# Nanobody interface with ribosome assembly RNA-binding protein YhbY

Target, YhbY: MSNQSKPLGEAQKKHLKRLAHHRRPIVQTGANGLTEAVLAEIERGLNDHELIKTRIVAGDREERSNMIAEICERTGATLVQRIGHVAVLYRPHPEKPRIELPGPGHSRRALAS

Starting nanobody, numbered sequentially along the chain: DVQLVESGGGLVQPGGSLRLSCAASGRISDTYVLGWFRQAPGKEREFIGAIRWYYGITYYAVSEKGRFTISRDNSKNTLYLQMNSLRPEDTAVYYCAASNFLRRISDPSGVEYWGQGTLVTVSS

Structure prediction before any mutation:
């Protein structure tokens, strides 16, 4: 499964990583994995904050990667960074994003929707 | 309730292109995912791809080879499937589908609303 969203430029990713550095994980998967309740919490966090950290509890690296991919597919979020067991997820409001991204130059011209 | 009406199907030669439309009734909730399936004669419905409607973000089945593009036009409340480089194997009834993101739209059992389908025939 692949997510075909507008790609983030390198400056934009760097900016999001910097903003995320000080944020605490607001959602954690439990023993039952990606339940409807967990997905609803992730959705709420993305709606409220646009940039969130989610702690992914999994048995191994492959399972964790699969869970992250499923989250991104179902919510439409972009994976900005993975820090051990934590996924940094980004999904801006489509018309009035609250997080200001850099890069009006090349990336603006190349990435307009 | 959401009603979905597909259009744009028809006969096309191999190598050709076709754009399907799916007109959705009313305003689609920001929790909804819309997508496309197809069903060839004697086969099960096959997921093609979907779009997280409010956010405009698409994803495609792993089997999709990049010939199909999903898009939407919010002002017309319409979902599109652009199909290029068509082959006889693409002959099928194409269905528009809608579901809440809490269900996996790629699973037909998770789909809440189906369109009636539009037939695409790829033949010389």
């Amino acid at each position: 499964m692949s997510n075909q969203s507008k790609p983030l430029g390198e400056a934009q990713k760097k900016h999001l990583k910097r903003l995320a550095h000080h944020r605490r994980p607001i959602v954690q998967t439990g023993a039952n994995g990606l339940t409807e309740a967990v997905l609803a919490e992730i959705e709420r966090g993305l709606n409220d904050h646009e940039l969130i950290k989610t702690r992914i509890v999994a048995g191994d690296r492959e399972e964790r990667s699969n869970m992250i991919a499923e989250i991104c597919e179902r919510t439409g979020a972009t994976l900005v960074q993975r820090i051990g067991h934590v996924a940094v997820l980004y999904r801006p409001h489509p018309e009035k994003p609250r997080i200001e991204l850099p890069g009006p130059g090349h990336s603006r011209r190349a990435l307009a929707s | 309730d959401v009603q979905l009406v597909e259009s744009g199907g028809g006969l096309v030669q191999p190598g050709g292109s076709l754009r399907l439309s799916c007109a959705a009734s009313g305003r689609i909730s920001d929790t909804y995912v819309l997508g496309w399936f197809r069903q060839a004669p004697g086969k099960e419905r096959e997921f093609i791809g979907a779009i997280r409607w409010y956010y405009g973000i698409t994803y495609y089945a792993v089997s999709e080879k990049g010939r199909f593009t999903i898009s939407r036009d919010n002002s017309k409340n319409t979902l599109y499937l652009q199909m290029n480089s068509l082959r006889p194997e693409d002959t099928a009834v194409y269905y528009c589908a809608a579901s809440n993101f809490l269900r996996r739209i790629s699973d037909p059992s998770g789909v809440e609303y189906w369109g009636q389908g539009t037939l695409v025939t790829v033949s010389s």

Every structure and binding outcome described here is a computational prediction, not a measurement.

## The CDR2 aromatics and their neighbours

The first mutant carries Y54W and Y55S in CDR2, and its predicted interaction loses a great deal of strength against the starting design. Originally, binder Tyr54 hydrogen-bonds to target His93 and rests on Pro94, while binder Tyr55 hydrogen-bonds to target Asn47 and Arg91 and lies against Arg91 and Pro94. The mutant has no reliable placement. Serine may be too short or tryptophan too bulky for this loop. The start remains the working design.

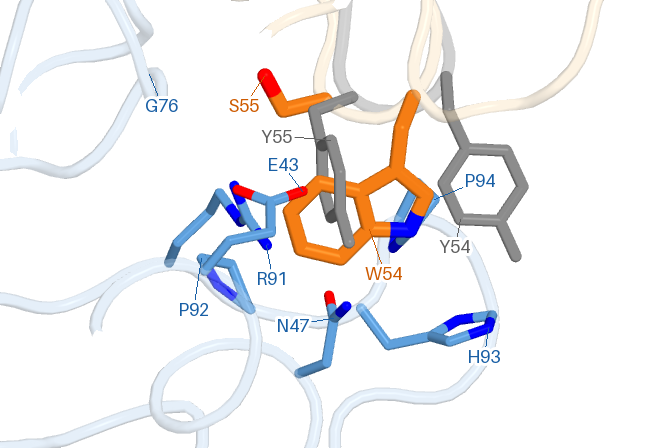
Y54W and Y55S laid onto the earlier pose, with old side chains gray, new ones orange and target residues, including Asn47, Arg91, His93 and Pro94, blue. Throughout, dashed lines are the polar contacts of just the one model drawn; only those that persist from model to model count as bonds in the text.

The binder with I57Y in CDR2 and R104K in CDR3 is expected to bind more avidly than the working design. Binder Ile57 touches target Ser5 and Gly76, whereas tyrosine spreads over Asn3, Cys72, Gly76 and Ala77. Binder Lys104 gives up arginine's salt bridge to target Glu73 and only grazes Glu70 and Arg74. Elsewhere, binder Arg52 and Phe101 gain packing, while the framework releases target Met1. The broader ring may outweigh the lost bridge, though neither mutation is tested alone. Both are carried forward.

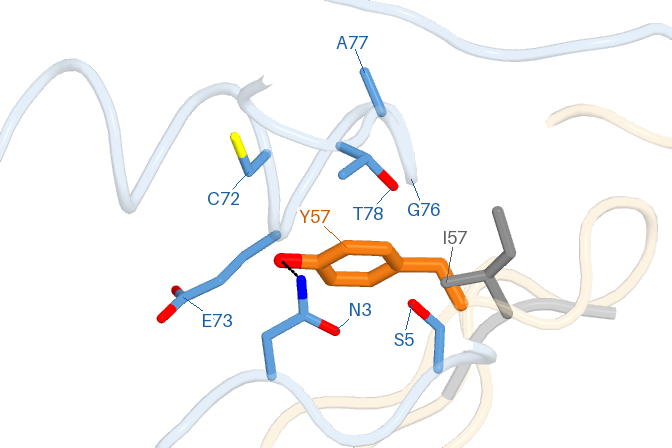
I57Y beside target Asn3, Ser5, Cys72, Gly76 and Ala77.

Y57I with S106D is predicted to be strongly unfavorable for binding. The reversion removes the ring from the patch around target Gly76, and the aspartate replaces a CDR3 serine with no lasting contact. No dependable complex emerges. Lost packing could be responsible, as could extra negative charge on a loop facing acidic helices. Neither mutation is kept.

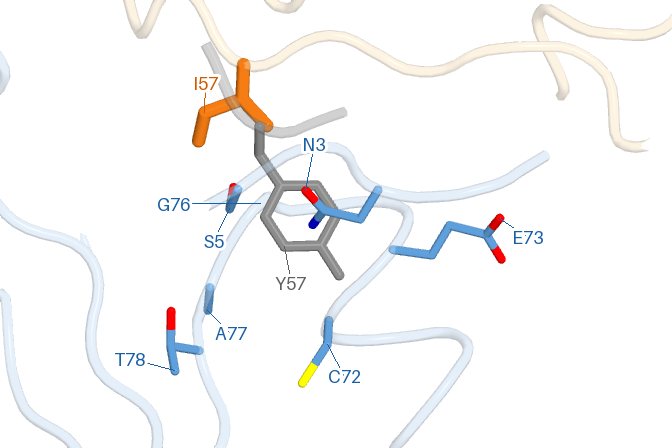
Y57I with target Asn3, Cys72, Gly76 and Ala77.

For Y54T with Y59S, predicted affinity is severely compromised. In the working design, binder Tyr54 leans on target Pro94 and binder Tyr59 on target Glu73. With small polar residues at both CDR2 positions, the nanobody finds no convincing position. The rings probably supply surface that a short side chain cannot, and both tyrosines stay.

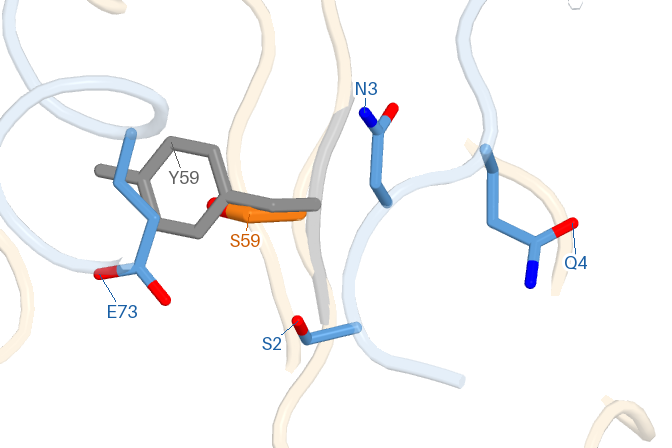
Y59S laid onto the earlier pose, near target Asn3, Gln4 and Glu73.

## CDR1, CDR3 and binder Arg52

The modelled interaction of the S29F and K104R mutant is far weaker than that of the working design. Binder Ser29, in CDR1, has no stable contact, and binder Lys104 only brushes target Glu70 and Arg74, so the old contacts do not explain why the mutant cannot be placed reliably. Since the start accommodates Arg104, suspicion leans toward the new phenylalanine, without proof. The pair is dropped.

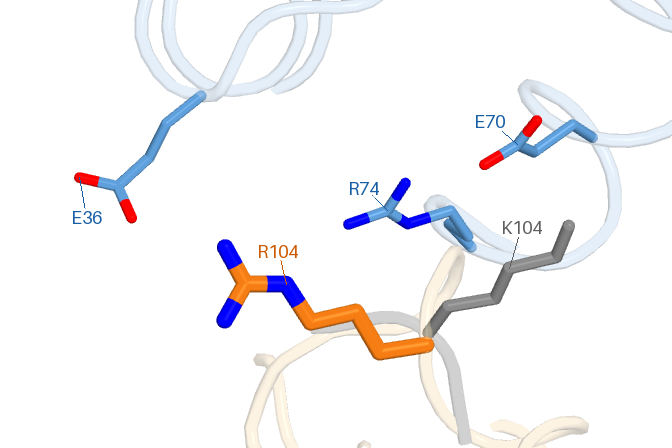
K104R laid onto the earlier pose, with target Glu36, Glu70 and Arg74.

With F101Y and L102Y in CDR3, the binder is expected to bind much less avidly. Binder Phe101 sits against target Leu39, Glu43 and Arg74, binder Leu102 meets target Glu36, and both backbones hydrogen-bond to target Arg74. The mutant has no well-defined binding mode. This helical surface may lack room for an added hydroxyl or a second ring, and the working design stands.

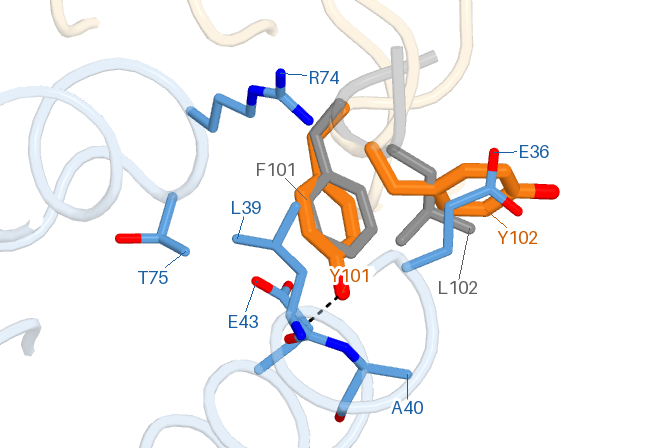
F101Y and L102Y with target Glu36, Leu39, Glu43 and Arg74.

The computed effect of R52H with K104R is unfavorable for binding. Binder Arg52, in CDR2, forms a salt bridge with target Glu43 and hydrogen-bonds to the backbone of target Arg74 and Thr75. The mutant docks differently: its His52 lies on target Ser65, Asn66 and Ala69, and its Arg104 pairs with target Asp60 and Glu62. Histidine, shorter and mostly neutral, probably cannot hold the original site. Neither mutation is adopted.

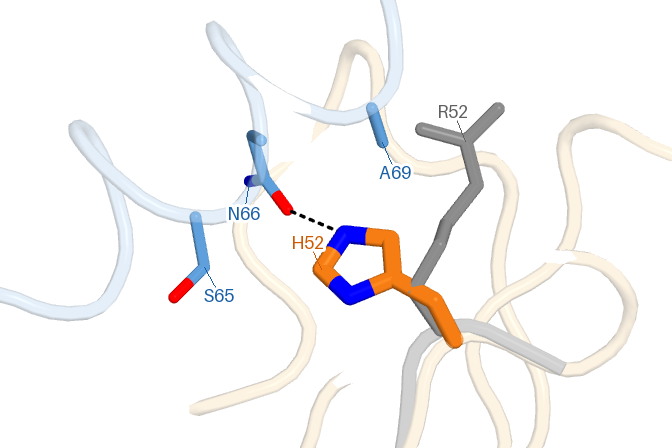
R52H with the old binder laid onto the new pose, beside target Ser65, Asn66 and Ala69.

## CDR2 along the target's N-terminus, and nearby loops

Predicted affinity for I51T with T58S is improved. Binder position 51 has no persistent target contact before or after. Binder Thr58 hydrogen-bonds to the backbone of target Ser5, whereas Ser58 pairs its own backbone with that of target Gln4. The smaller residues may let CDR2 settle better along the target's N-terminal segment, although their contributions cannot be separated. Both enter the working design.

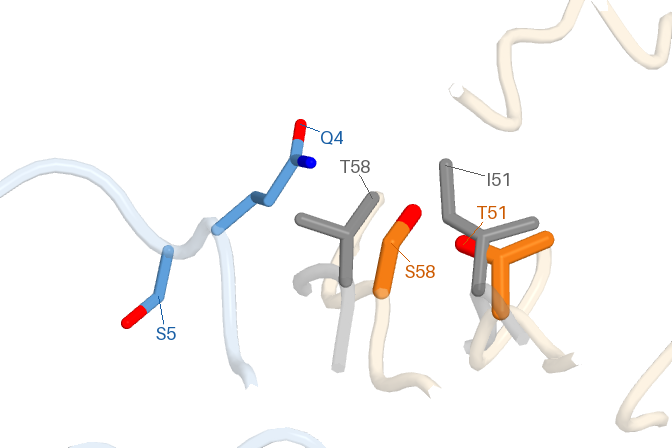
I51T and T58S with target Gln4 and Ser5.

The interaction made by the Y57Q and K104R mutant gains predicted strength over the working design. Binder Tyr57 covers a patch that includes target Cys72, Glu73 and Gly76, while glutamine rests on target Pro7 and the nanobody shifts. The backbone of binder Gly56 now hydrogen-bonds to target Ser5 and Gly76, and binder Tyr55 trades its hydrogen bond to target Arg91 for packing on Gly76. Binder Arg104 replaces lysine's faint contact with a salt bridge to target Glu70, despite the nearby positive charge of target Arg74. The backbone bonds, the bridge or both could account for the gain, and both mutations are kept.

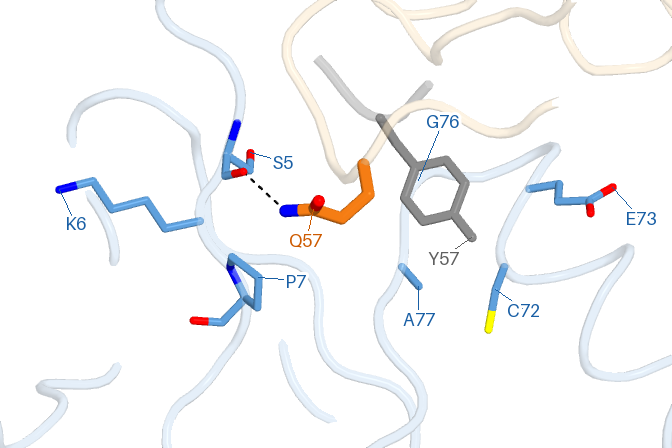
Y57Q among target Ser5, Pro7, Cys72, Glu73 and Gly76.

The binder with R103F and G110E in CDR3 is expected to bind about as avidly as the working design. Binder Arg103 skims target Arg74, and phenylalanine only skims Glu36 and Arg74. Binder position 110 makes no sustained contact in either form. Both sites appear peripheral, which would explain their tolerance of such different chemistry. The working design is unchanged.

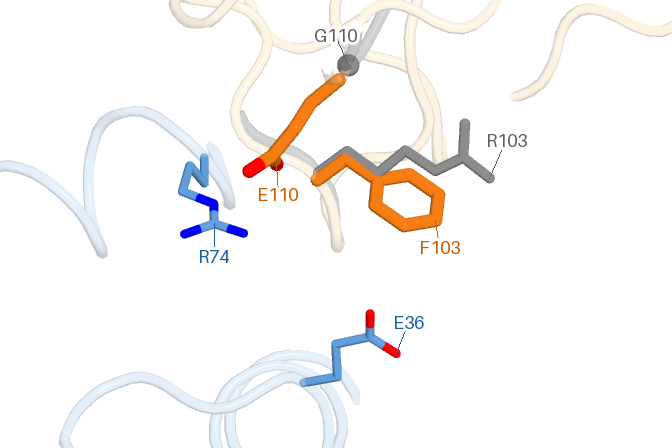
R103F and G110E with target Glu36 and Arg74.

Y55H with R104S is computed to be very unfavorable for binding. Binder Tyr55 lies across target Gly76, Arg91 and Pro94, and binder Arg104 pairs with target Glu70. Histidine offers a smaller ring and serine cannot form a salt bridge, so either could explain why no credible complex is found. Both are discarded.

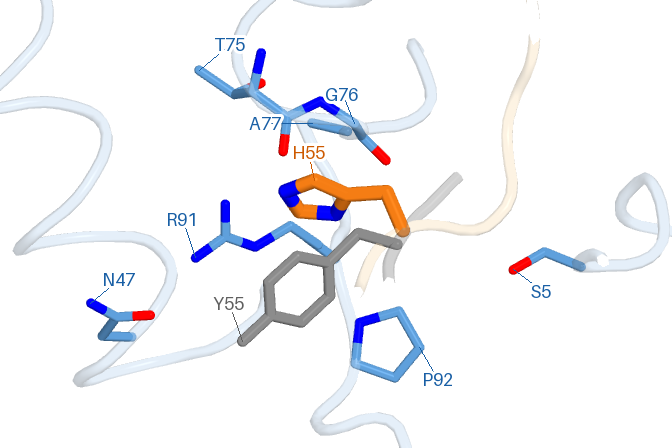
Y55H laid onto the earlier pose, near target Asn47, Gly76 and Arg91.

For the double reversion Q57I and S58T, predicted affinity is heavily compromised. Binder residue 57 moves from target Pro7 to Gly76, and binder residue 58 loses its light touch on target Gln4. As the nanobody shifts, its Tyr54 and Tyr55 recover their starting hydrogen bonds, but Tyr55 leaves target Gly76 and binder Gly56 loses its backbone bonds. This suggests that the recovered bonds are a poor exchange for close seating of CDR2. The working design keeps Gln57 and Ser58.

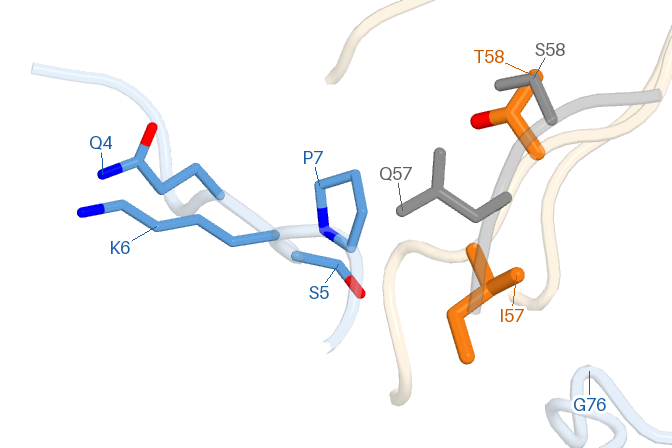
Q57I and S58T with target Gln4, Ser5, Pro7 and Gly76.

The modelled interaction of the T31D and Q57I mutant loses strength against the working design. Binder position 31, in CDR1, has no regular contact with either side chain. Binder Ile57 only glances off target Ser5, where glutamine rested on Pro7, and binder Tyr55 again leaves target Gly76. A branched isoleucine may seat the loop less well, though the added charge could also matter. The mutant is set aside.

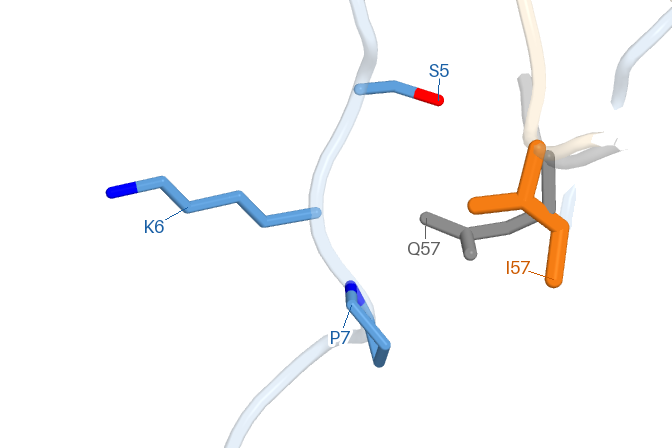
Q57I beside target Ser5, Lys6 and Pro7.

## Contacts around the target's helices

With Y55Q and F101M, the binder is predicted to bind far less avidly. Binder Gln55 still lies on target Arg91 and Pro94 and adds a hydrogen bond to Arg91, but loses Gly76. Binder Met101 touches target Glu43, Arg74 and Thr75 but misses Leu39. The bond from binder Gly56 to target Gly76 also goes, although binder Gln57 gains backbone bonds. Flexible chains seem to replace these rigid rings poorly even when contacts persist, and neither is kept.

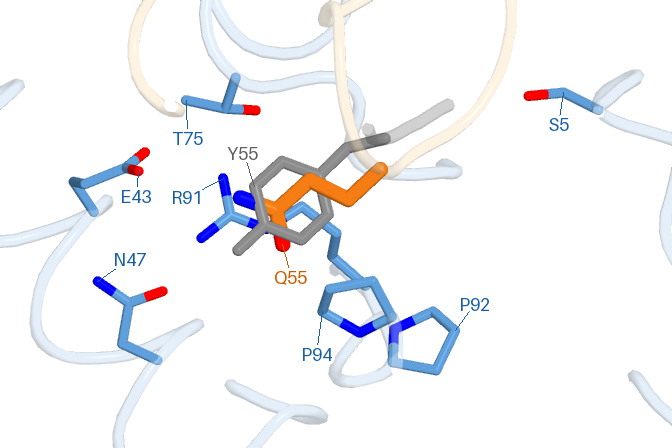
Y55Q with target Asn47, Arg91 and Pro94.

The predicted effect of V33I in CDR1 with Y59R in CDR2 is strongly unfavorable. Locally the contacts look attractive: binder Ile33 presses on target Arg74, which valine hardly reaches, and binder Arg59 adds a salt bridge to the contact tyrosine makes with target Glu73. However, the nanobody shifts, its Gly56 loses the bonds to target Ser5 and Gly76, and its Tyr55 comes off Gly76. That displacement probably costs more than the new contacts return. The working design stays.

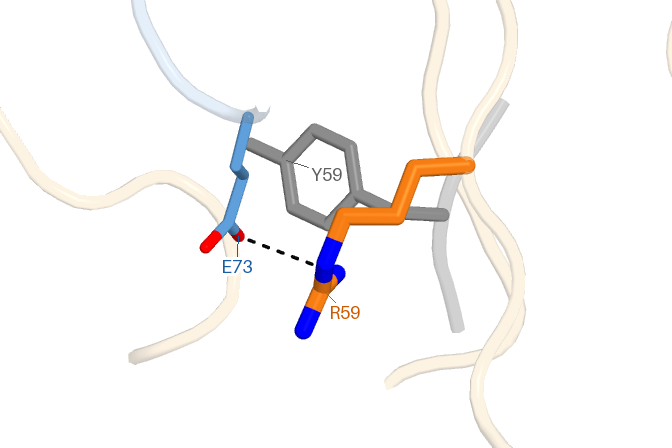
Y59R beside target Glu73.

Computed affinity for S99W with I105R is greatly compromised. Neither CDR3 position has a consistent contact in the working design. Binder Trp99 still has none, while binder Arg105 forms salt bridges with target Glu70 and Glu73. Again the nanobody shifts, losing its Gly56 backbone bonds and the contact of its Tyr55 with target Gly76. Tryptophan's bulk or the pull of the new bridges may unseat CDR2, and neither mutation is retained.

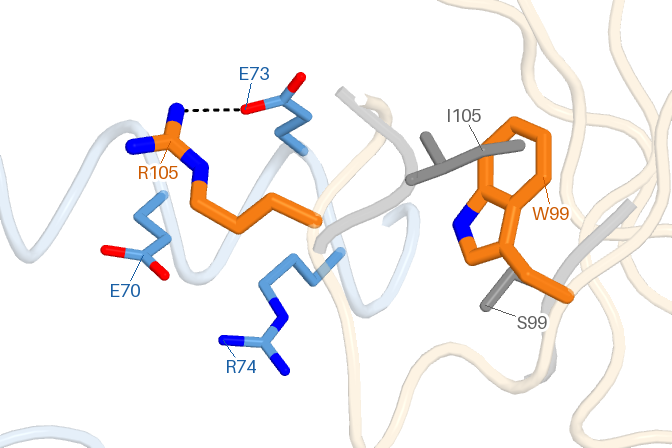
S99W and I105R with target Glu70, Glu73 and Arg74.

The R52K and F101Q mutant makes a far weaker predicted interaction than the working design. It has no trustworthy placement. Lysine keeps the charge of binder Arg52 but lacks the guanidinium group suited to linking target Glu43 with the backbone of Arg74 and Thr75. Glutamine removes the hydrophobic ring that covers target Leu39. Either loss may be enough, and the pair is not carried forward.

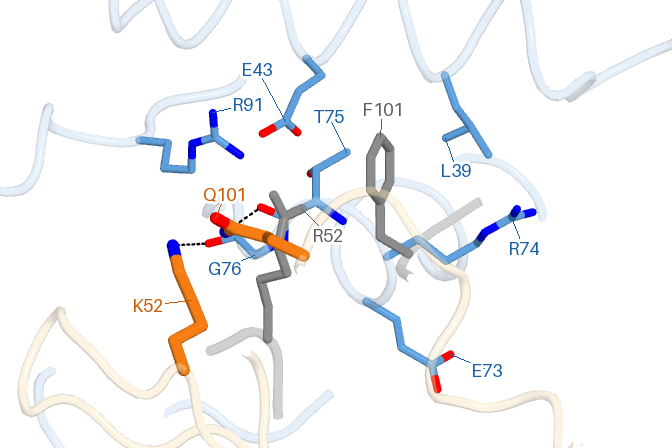
R52K and F101Q with target Leu39, Glu43, Arg74 and Thr75.

## The whole interface

The best design overall is the working design reached with Y57Q and K104R. It differs from the start by I51T, I57Q and T58S, with position 104 back to arginine. It is predicted to bind far better than the start, and its interface is modelled with confidence.

Final nanobody: DVQLVESGGGLVQPGGSLRLSCAASGRISDTYVLGWFRQAPGKEREFIGATRWYYGQSYYAVSEKGRFTISRDNSKNTLYLQMNSLRPEDTAVYYCAASNFLRRISDPSGVEYWGQGTLVTVSS

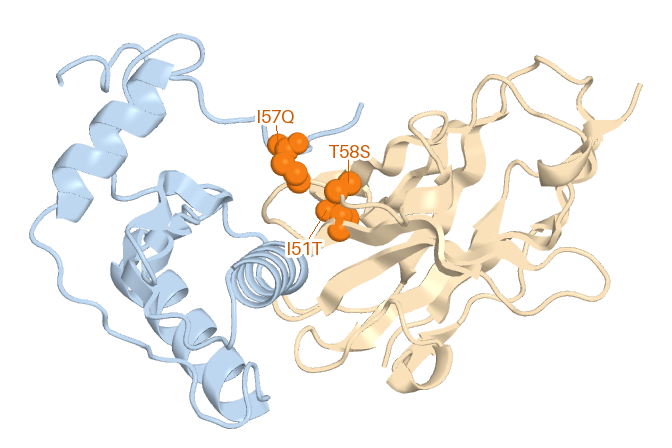
The final complex, with the target pale blue, the binder pale orange and side chains that differ from the start as orange spheres.

## What YhbY wants from a binder

The predictions favor a CDR2 seated closely against target Ser5 and Gly76 through the backbone of binder Gly56. That arrangement comes with binder Gln57 on target Pro7, in a design that also has small polar residues at binder positions 51 and 58. Around it, they favor binder Arg52 for target Glu43 and the nearby backbone, and tyrosines at binder positions 54, 55 and 59 to cover target Pro94, Arg91 and Glu73.

In CDR3, they favor hydrophobic Phe101 and Leu102 around target Leu39, with their backbones bonded to target Arg74. Binder position 104 is positively charged in every retained design, and arginine there can pair with target Glu70. Binder positions 103 and 110 appear tolerant.

Because the mutations come in pairs, these individual preferences are inferences. The predictions argue against shrinking the CDR2 rings, replacing binder Arg52 or Phe101, restoring binder Ile57, and adding salt bridges at the expense of the CDR2 backbone fit.